# An antibody against a GIY-YIG domain, one interface position at a time

The surface covered by this antibody ran along an exposed strand of a GIY-YIG domain-containing protein from Xanthomonadales. On one side lay a helix bearing leucines and basic residues, and on the other a nonpolar patch at the start of a second helix. The binder, an antibody Fv, met the first helix and the strand with its heavy chain and covered the patch with its light chain.

Target sequence: MKRDLVTATPAADAASQSPEADGAWCLYLIECRNGSYYAGITNRLDARYAAHVAGRGARYTRANPPLRLLGFRRYPDRASASRAEWQIKQLPRKRKLAFLLADSSQ

Starting design: VH: QVQLVQSGAEVKKPGASVKVSCKASGYTFTDYNMHWVRQAPGQGLEWMGYIHLKEGVTKYHQNFKDRVTMTRDTSISTAYMELSRLRSDDTAVYYCARSYESTLSQGPVGYWGQGTTVTVSS VL: DIVMSQSPSSLSASVGDRVTITCKSSQSLYLWFLGKTFLAWYQQKPGKSPKLLIYWASSRESGVPDRFSGSGSGTDFTLTISSLQPEDFATYYCQQSLYGSTFGQGTKLEIK

Folding the sequences together gives this model.
């Protein structure tokens, strides 16, 4: 994790006081090397994906390493992201990507 | 090495449909997305949508979603864009364009087909 | 849709000039939780397909001369050509790729 709380670009100092970090959640979808899809939520996707790649993200992705990050869908808060995570996990693999790519919730 | 070869020019009447093909070579077809972008004469670039080539899942720009269908045939590494109920203002060059990276499906495009001119006139 | 506004619409310049083209988006294109800015620049010559120059706001595509540079963050972006060459006379487009995609209207760069 190398995030904006700190690190990649110090020029984000004024932005570090922004509430965006707490209110900017996403649902993301990883294609694993075994062909399966892993869904999760985060407010720090770059760090979260790096953790998955390094074997520190989840038990599932440790056993089935990530091949690629298929994408993400933005949500206004953690609660709505969590509801979307539950929804996508109930879907069969081939419907997960359609769910992720559906028009944003506007 | 990466090559996208599109079908030839088309002349259509209003109300008809057109289907443009885009044959890919030089890479693993299903690892990337295919975008479609059009350009009317003397105008800028207009994004129409993309297709995830492995799953066949599409995302269309709202201006086209009622009239555009994007498909693919993975056995011949070919993507298709069909636009129905053509109007004269659909006259444009239509491009296929492959996503730049395979590791994130949202993002820029990097390789473009040569373009297909579609002319819609009475 | 995110609106992309380019400025100027057209520009006349001489070989050797420093040229700047600006692009403004209606929303931030930077997603700190992904660490990327969803902004790209393309060059298009008459009768040709567009060519990617810059991706992620400031990364130069392979084979693009170092006189091309991209800068900016959030909503305000600039493409700079530090010393204009004869082959650089073209139309330039910015693109956001955060939600779907939107191109700017283009900037036509002509020889003075």
């Amino acid at each position: 994790m190398k995030r904006d709380l700190v690190t990649a670009t110090p020029a984000a100092d004024a932005a570090s006081q922004s509430p965006e970090a707490d209110g900017a959640w996403c649902l993301y979808l990883i294609e694993c090397r075994n062909g399966s899809y892993y869904a999760g939520i985060t407010n720090r996707l770059d760090a979260r994906y790096a953790a998955h790649v390094a074997g520190r993200g989840a038990r599932y992705t440790r056993a089935n390493p990530p091949l690629r990050l298929l994408g993400f869908r933005r949500y206004p808060d953690r609660a709505s992201a969590s509801r979307a995570e539950w929804q996508i996990k109930q879907l069969p693999r081939k419907r997960k990507l359609a769910f992720l790519l559906a028009d944003s919730s506007q | 090495q990466v090559q996208l070869v599109q079908s030839g020019a088309e002349v259509k009447k209003p109300g008809a449909s057109v289907k443009v093909s885009c044959k890919a070579s030089g890479y693993t077809f299903t690892d990337y997305n295919m975008h479609w972008v059009r350009q009317a004469p003397g105008q800028g670039l207009e994004w129409m949508g993309y297709i995830h080539l492995k799953e066949g899942v599409t995302k269309y720009h709202q201006n086209f979603k009622d009239r555009v269908t994007m498909t693919r045939d993975t056995s011949i590494s070919t993507a298709y864009m069909e636009l129905s109920r053509l109007r004269s203002d659909d006259t444009a060059v239509y491009y296929c364009a492959r996503s730049y990276e395979s590791t994130l499906s949202q993002g820029p495009v990097g390789y473009w087909g040569q373009g297909t001119t579609v002319t819609v006139s009475s | 849709d995110i609106v992309m506004s380019q400025s100027p619409s057209s520009l006349s310049a001489s070989v050797g000039d420093r040229v700047t083209i600006t692009c403004k988006s209606s929303q931030s294109l930077y997603l700190w939780f992904l660490g990327k800015t969803f902004l790209a620049w393309y060059q298009q010559k008459p009768g040709k397909s567009p060519k990617l120059l810059i991706y992620w706001a400031s990364s130069r595509e392979s084979g693009v001369p170092d006189r091309f540079s991209g800068s900016g963050s959030g909503t305000d972006f600039t493409l700079t050509i530090s010393s204009l060459q004869p082959e650089d006379f073209a139309t330039y487009y910015c693109q956001q790729s955060l939600y779907g995609s939107t191109f700017g209207q283009g900037t036509k760069l002509e020889i003075k």

Every structure and binding effect described here was predicted by computer, and none was measured in a laboratory. Each variant was built on the working design, meaning the best so far, and compared with it. Binder residues are marked heavy or light, and unmarked residues belong to the target. Numbering is sequential along each chain and follows no antibody scheme.

## The central strand and its flanks

The first variant combined heavy T103Y with light F33H and F38L. Heavy Thr103 had paired backbone to backbone with Leu69, light Phe33 had nestled among Cys26, Leu45 and Phe72, and light Phe38 had also touched Phe72. Predicted affinity fell. No reliable bound structure emerged, but two phenyl rings were removed from around Phe72, so lost nonpolar packing is a plausible cause.

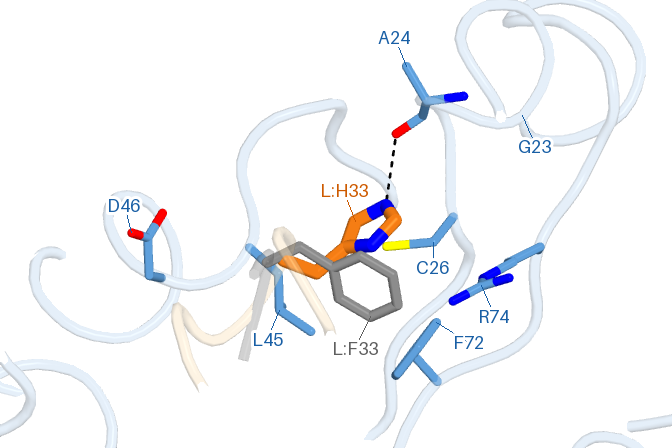
Light F33H near Cys26, Leu45 and Phe72, with the old side chain in gray, the new one in orange and target residues in blue. These views use one predicted model apiece and draw its polar contacts as dashes; the discussion ignores those that don't recur across predictions.

Next came heavy V57H and Q106W. Heavy Val57 had rested on Leu97 and Ala98, while heavy Gln106 had lain against Phe72 and hydrogen-bonded to its backbone. The pair was computed to be unfavorable. Both new side chains are larger and may have crowded the interface, though the binder's placement was too uncertain to tell.

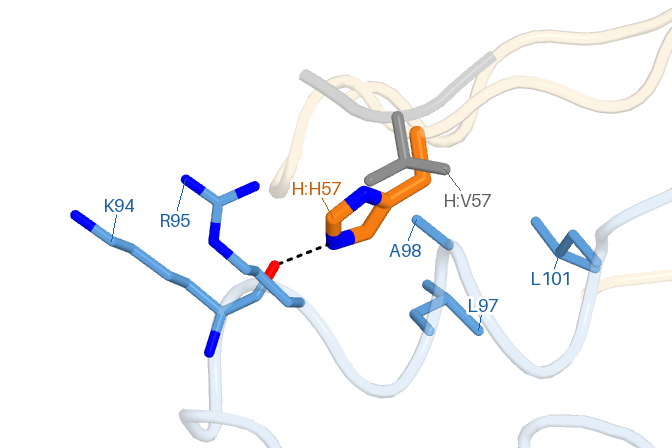
Heavy V57H beside Lys94, Leu97 and Ala98.

Heavy V57I changed the same helix contact, this time with heavy S105D, at a serine that had hydrogen-bonded to the backbone of Leu70. This variant was expected to be a weaker binder. Its contacts could not be resolved, but a carboxylate would be costly to bury against the strand and cannot donate a hydrogen bond as serine does.

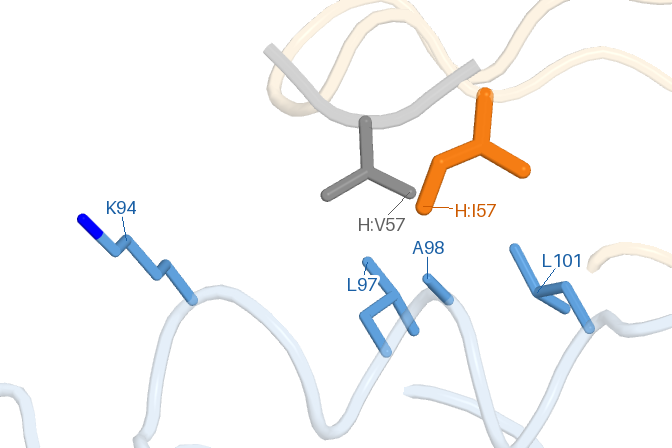
Heavy V57I next to Leu97, Ala98 and Leu101.

Another variant joined heavy K59W to light L34F and G35H. Heavy Lys59 had bonded to the Leu101 backbone and formed a salt bridge with Asp103, light Leu34 had touched Leu45 and Phe72, and light Gly35 had grazed Asp46. The set was expected to reduce affinity. Without a dependable structure, the lost charge could not be separated from the bulk of three added aromatic side chains.

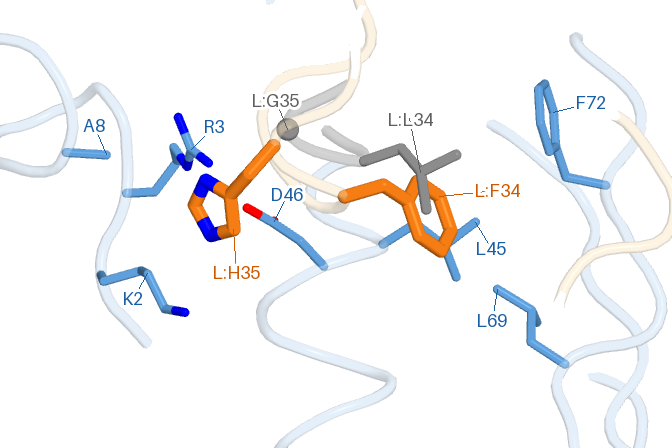
Light L34F and G35H laid onto the working design's pose, near Leu45, Asp46 and Phe72.

Heavy S105D, facing Leu70, appeared again with heavy Y50T and light Y99W, where the tyrosines had leaned on Leu101 and Arg74 respectively. Predicted affinity dropped, and the complex could not be modelled with confidence. Aspartate at heavy 105 again came under suspicion, although the short threonine may also have left Leu101 uncovered.

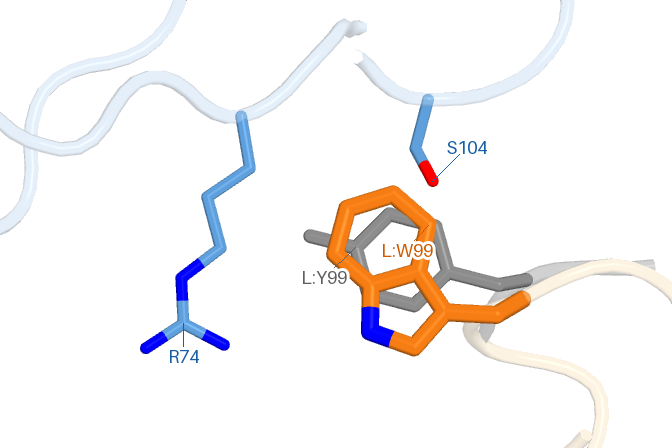
Light Y99W overlaid on the working design's pose, with Arg74 and Ser104.

Heavy Q106T and light Y99D shortened side chains that had reached Phe72 and Arg74 respectively. Predicted affinity was about the same, and the starting design stayed in place. Neither new residue held a steady contact with the target, which suggests that the original contacts at these positions were dispensable.

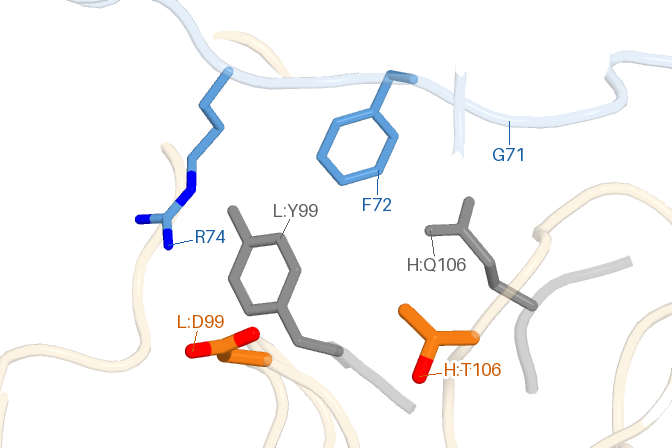
Heavy Q106T and light Y99D near Gly71, Phe72 and Arg74.

## Arg93, Tyr37 and the strand edge

Heavy E55R was tried with light L31H and F38Y. Heavy Glu55 had formed a salt bridge with Arg93 and a hydrogen bond with Tyr37, and both light residues had touched Phe72. The combination was computed to be strongly unfavorable. It gave no trustworthy structure, but an arginine facing Arg93 would probably turn attraction into repulsion. More polar groups around Phe72 may have added to the cost.

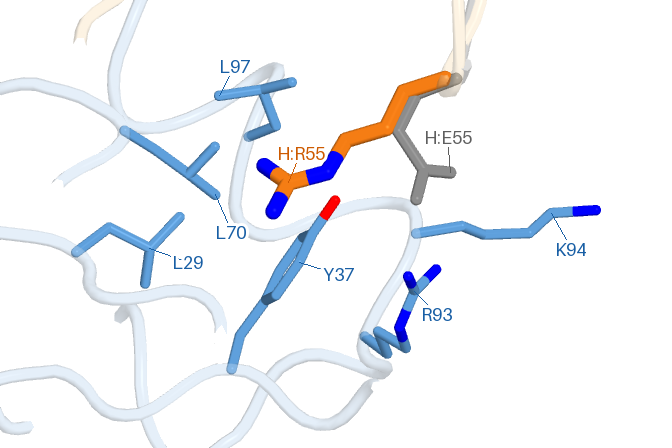
Heavy E55R superimposed on the working design's pose, near Tyr37, Arg93 and Leu97.

The following variant carried heavy E55D, S102G and S105I. Besides its polar bonds, heavy Glu55 had lain against Tyr37 and Leu97. Heavy Ser102 had brushed Arg68, and heavy Ser105 had bonded to Leu70. Predicted affinity rose, and all three replacements entered the working design.

In a shifted pose, heavy Asp55 kept the bonds to Tyr37 and Arg93, while heavy Gly102 made no lasting contact. Heavy Ile105 retained the backbone pairing with Leu70 and added side-chain packing against Leu70, Leu100 and Leu101. Covering those leucines with a branched nonpolar group is the likeliest explanation, though that replacement was never tested alone.

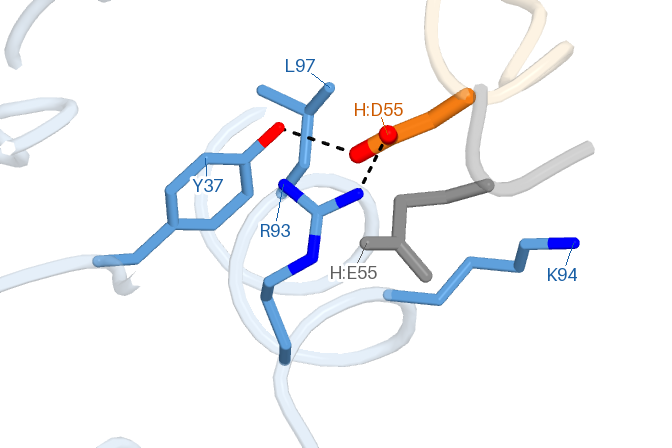
Heavy E55D with Tyr37, Arg93 and Leu97.

Heavy L104M and light L34H replaced two leucines. The heavy one had touched Leu5 and Leu69, and the light one Leu5, Leu45 and Phe72. The pair was computed to be roughly neutral and was not kept. Heavy Met104 stretched along the strand from Leu69 to Phe72, whereas light His34 held only Phe72, so a gain and a loss may have cancelled.

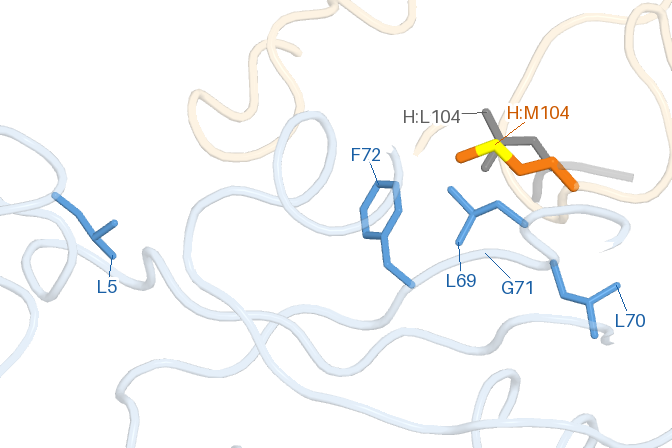
Heavy L104M with Leu5 and the strand from Leu69 to Phe72.

## Arg74 and the target's N-terminal stretch

Light G35K, T37N and Y99Q came together. Light Gly35 had skimmed Ala11, light Thr37 had hydrogen-bonded to Asp13, and light Tyr99 to Arg74. The trio was expected to enhance affinity and was carried forward. Light Gln99 preserved the bond to Arg74, and neighboring light Leu98 gained packing there. Light Lys35 only grazed Ala14 and Asp46, and light Asn37 had no steady partner. A closer fit around Arg74 may have helped, but the contacts offer only a partial explanation.

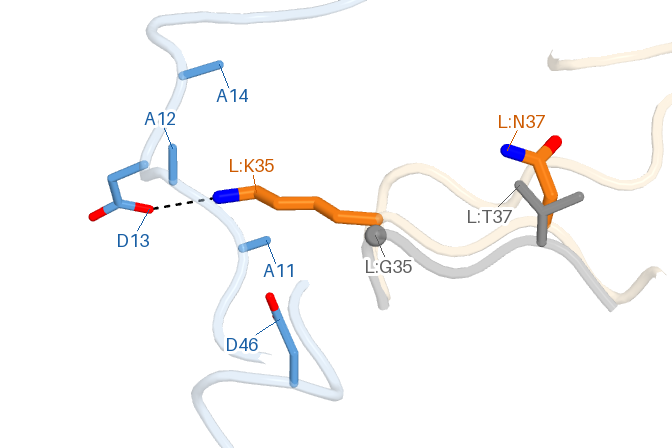
Light G35K and T37N near Ala11, Asp13, Ala14 and Asp46.

Light L31Y and K36R changed a leucine lying against Phe72 and Arg74 and a lysine just within reach of Leu5. Predicted affinity hardly moved, so the working design stood. Light Tyr31 kept both partners, while light Arg36 found none. Light Leu98 and Gln99 lost their contacts with Arg74, a reason not to give those too much weight.

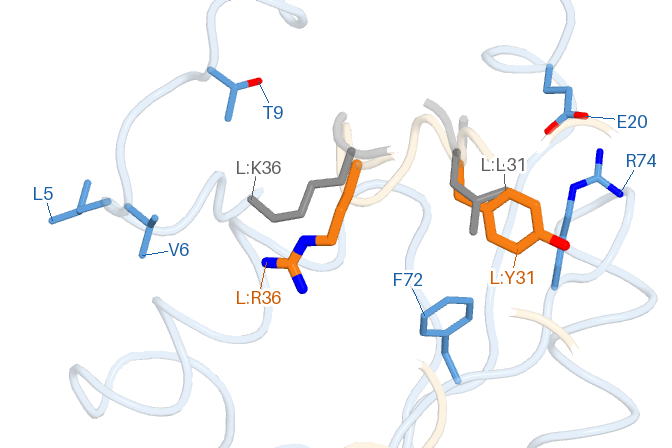
Light L31Y and K36R with Leu5, Phe72 and Arg74.

Heavy E101S replaced a glutamate that had rested on Arg3 and Leu5, and heavy G102S restored serine where glycine had made no steady contact. This variant was expected to be a stronger binder and became the working design. Heavy Ser101 had no consistent partner, and heavy Ser102 merely brushed Arg68. These contacts do not explain the gain, which might instead reflect the loop's shape.

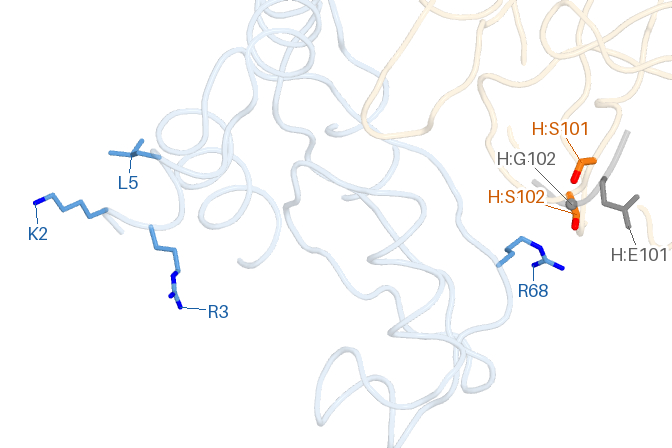
Heavy E101S and G102S near Arg3, Leu5 and Arg68.

## The patch around Leu45 and Phe72

Heavy V57Q and S102D were combined with light F33N. Heavy Val57 had sat on Lys94, Leu97 and Ala98, and heavy Ser102 at the edge of Arg68. Light Phe33 had touched Cys26, Asn43, Leu45, Phe72 and Arg74, with backbone hydrogen bonds to Leu45 and Asp46. Predicted affinity fell sharply.

The binder shifted, with heavy Gln57 still on the helix and heavy Asp102 only skimming Arg68. Light Asn33 touched just Arg44 and had lost the backbone bonds. That was the most visible change, suggesting that a small polar side chain could not hold the loop on this nonpolar patch.

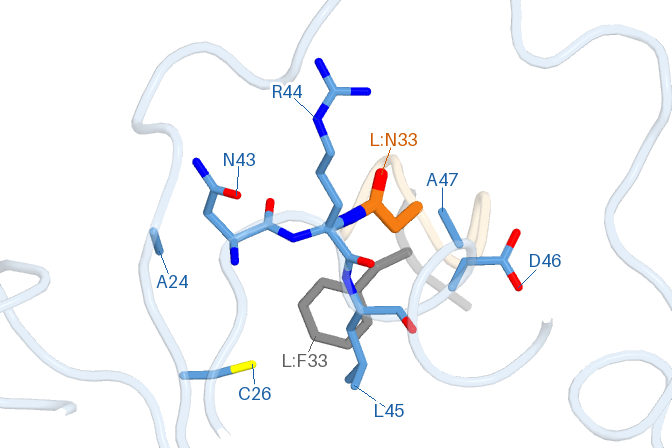
Light F33N among Cys26, Arg44, Leu45 and Asp46.

Light F33W put a larger ring on that patch, alongside heavy K54Y and I105E. Heavy Lys54 had formed a salt bridge with Glu31, and heavy Ile105 had paired with Leu70 and covered Leu101. The result was expected to be a much weaker binder. No convincing pose was found, and any of the replacements could have contributed, through crowding, a lost salt bridge or a charge placed among leucines.

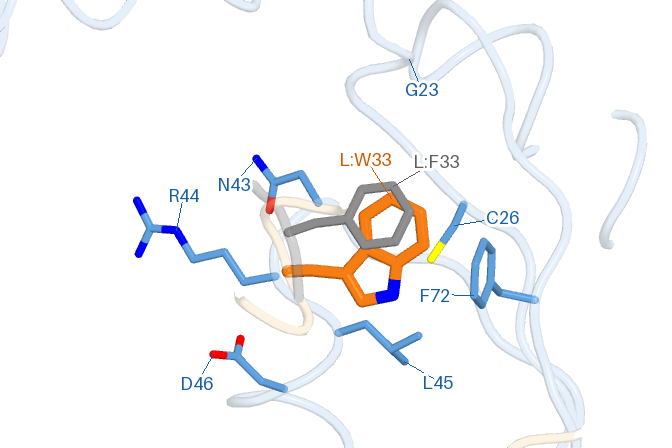
Light F33W laid onto the working design's pose, near Cys26, Leu45 and Phe72.

Light F33I and F38L exchanged two rings that had touched Phe72 for aliphatic side chains. Predicted affinity was essentially unchanged, and neither was adopted. Light Ile33 kept the backbone bonds and packed against Trp25, Cys26, Asn43, Leu45 and Phe72, while light Leu38 scarcely reached Phe72. The patch therefore seemed to need a suitably sized nonpolar group at light 33, aromatic or not.

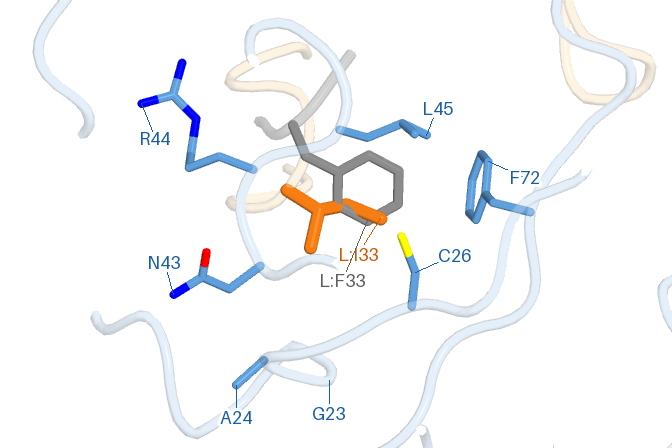
Light F33I with Cys26, Asn43, Leu45 and Phe72.

## The helix from Arg93 to Leu101

Heavy D55L and V57Y were paired with light L98F. Heavy Asp55 had bonded to Tyr37 and Arg93, heavy Val57 had lain on the helix, and light Leu98 had touched Phe72 and Arg74. These replacements were expected to reduce affinity greatly. The bound structure was uncertain, but leucine can make neither of aspartate's side-chain bonds, and the new rings may have been too bulky.

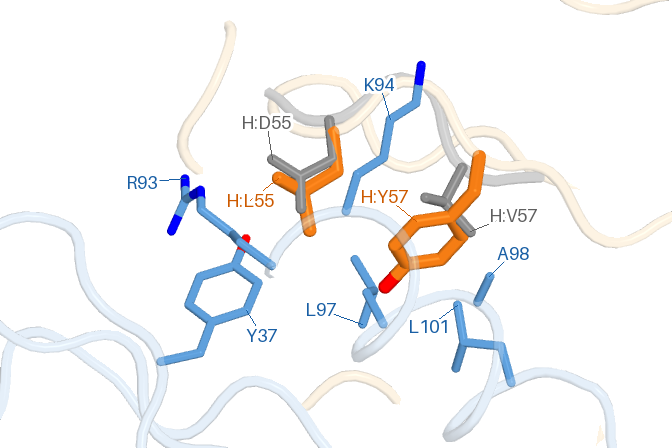
Heavy D55L and V57Y overlaid on the working design's pose, with Tyr37, Arg93, Leu97 and Ala98.

Heavy V57E, K59H and L104F altered the valine on the helix, the lysine bonded to the Leu101 backbone and the leucine against Leu69 and Phe72. Together they were computed to be highly unfavorable. Heavy Glu57 still met Leu97 and Ala98, and heavy Phe104 kept both packing partners, but heavy His59 lost the hydrogen bond. As the binder moved, heavy Ile105 switched its backbone pairing from Leu70 to Leu69 and left Leu101. This slip along the strand may account for much of the loss.

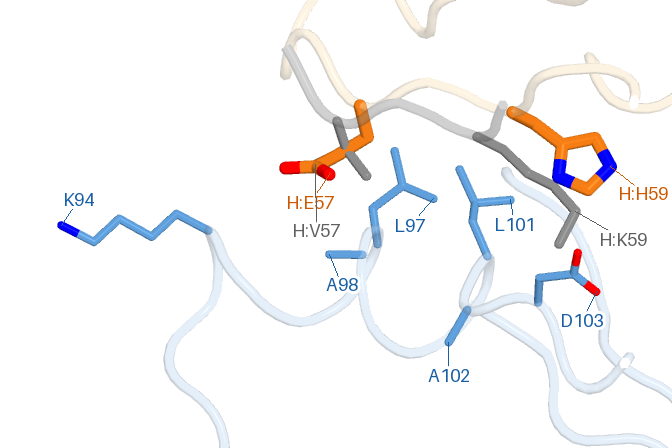
Heavy V57E and K59H beside Leu97, Ala98 and Leu101.

Heavy D55E and L104I were tested with light W32G. Heavy Asp55 had held Tyr37 and Arg93, heavy Leu104 had met Leu69 and Phe72, and light Trp32 had lightly touched Gly23, Ala24 and Asn43. Predicted affinity declined. Heavy Glu55 kept both polar bonds, heavy Ile104 stayed paired with Leu69, and light Gly32 grazed Ala21 and Asp22. The pose shifted and light Leu34 lost Asp46, but the contacts gave no clear cause. A light-chain loop loosened by glycine is one possibility.

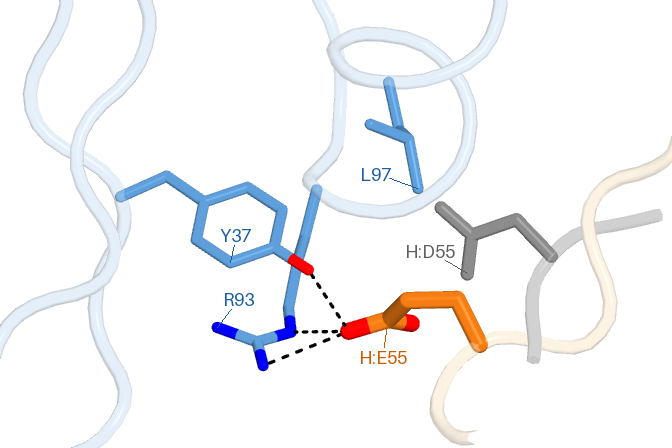
Heavy D55E near Tyr37, Arg93 and Leu97.

## The interface as a whole

The best design of the series carried heavy E55D, E101S and S105I with light G35K, T37N and Y99Q. It was expected to be a much stronger binder than the start, and its interface was modelled with confidence.

Final design: VH: QVQLVQSGAEVKKPGASVKVSCKASGYTFTDYNMHWVRQAPGQGLEWMGYIHLKDGVTKYHQNFKDRVTMTRDTSISTAYMELSRLRSDDTAVYYCARSYSSTLIQGPVGYWGQGTTVTVSS VL: DIVMSQSPSSLSASVGDRVTITCKSSQSLYLWFLKKNFLAWYQQKPGKSPKLLIYWASSRESGVPDRFSGSGSGTDFTLTISSLQPEDFATYYCQQSLQGSTFGQGTKLEIK

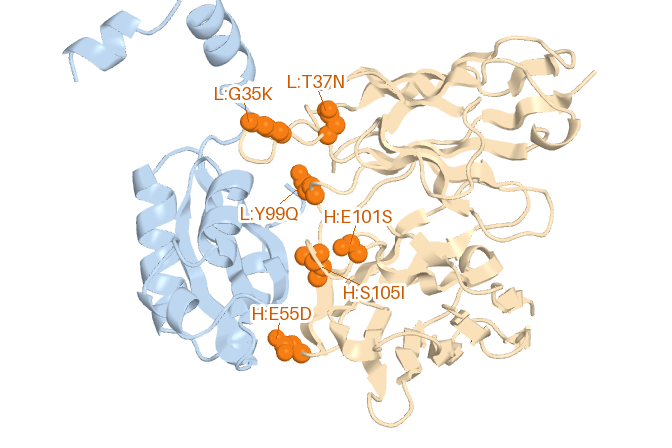
The final complex, with the target in pale blue, the binder in pale orange and side chains that differ from the start as orange spheres.

Because replacements always came in groups, preferences at single positions remain inferences. Along the strand, the predictions favored backbone pairing of heavy 104 and 105 with Leu69 and Leu70, and nonpolar side chains at both, with heavy Ile105 reaching Leu101. At the helix, they favored an acid at heavy 55 for Tyr37 and Arg93 and a compact valine at heavy 57. The best design also kept lysines at heavy 54 and 59, for Glu31 and the Leu101 backbone.

On the nonpolar patch, they favored phenylalanine or isoleucine at light 33, with its backbone bonded to Leu45 and Asp46 and nonpolar neighbors surrounding Phe72. Heavy 106 and light 99 appeared more forgiving.

The choices to avoid were those seen only in variants with lower predicted affinity: an acid at heavy 105, loss of the acid at heavy 55, anything larger than valine at heavy 57, and histidine, asparagine or tryptophan at light 33.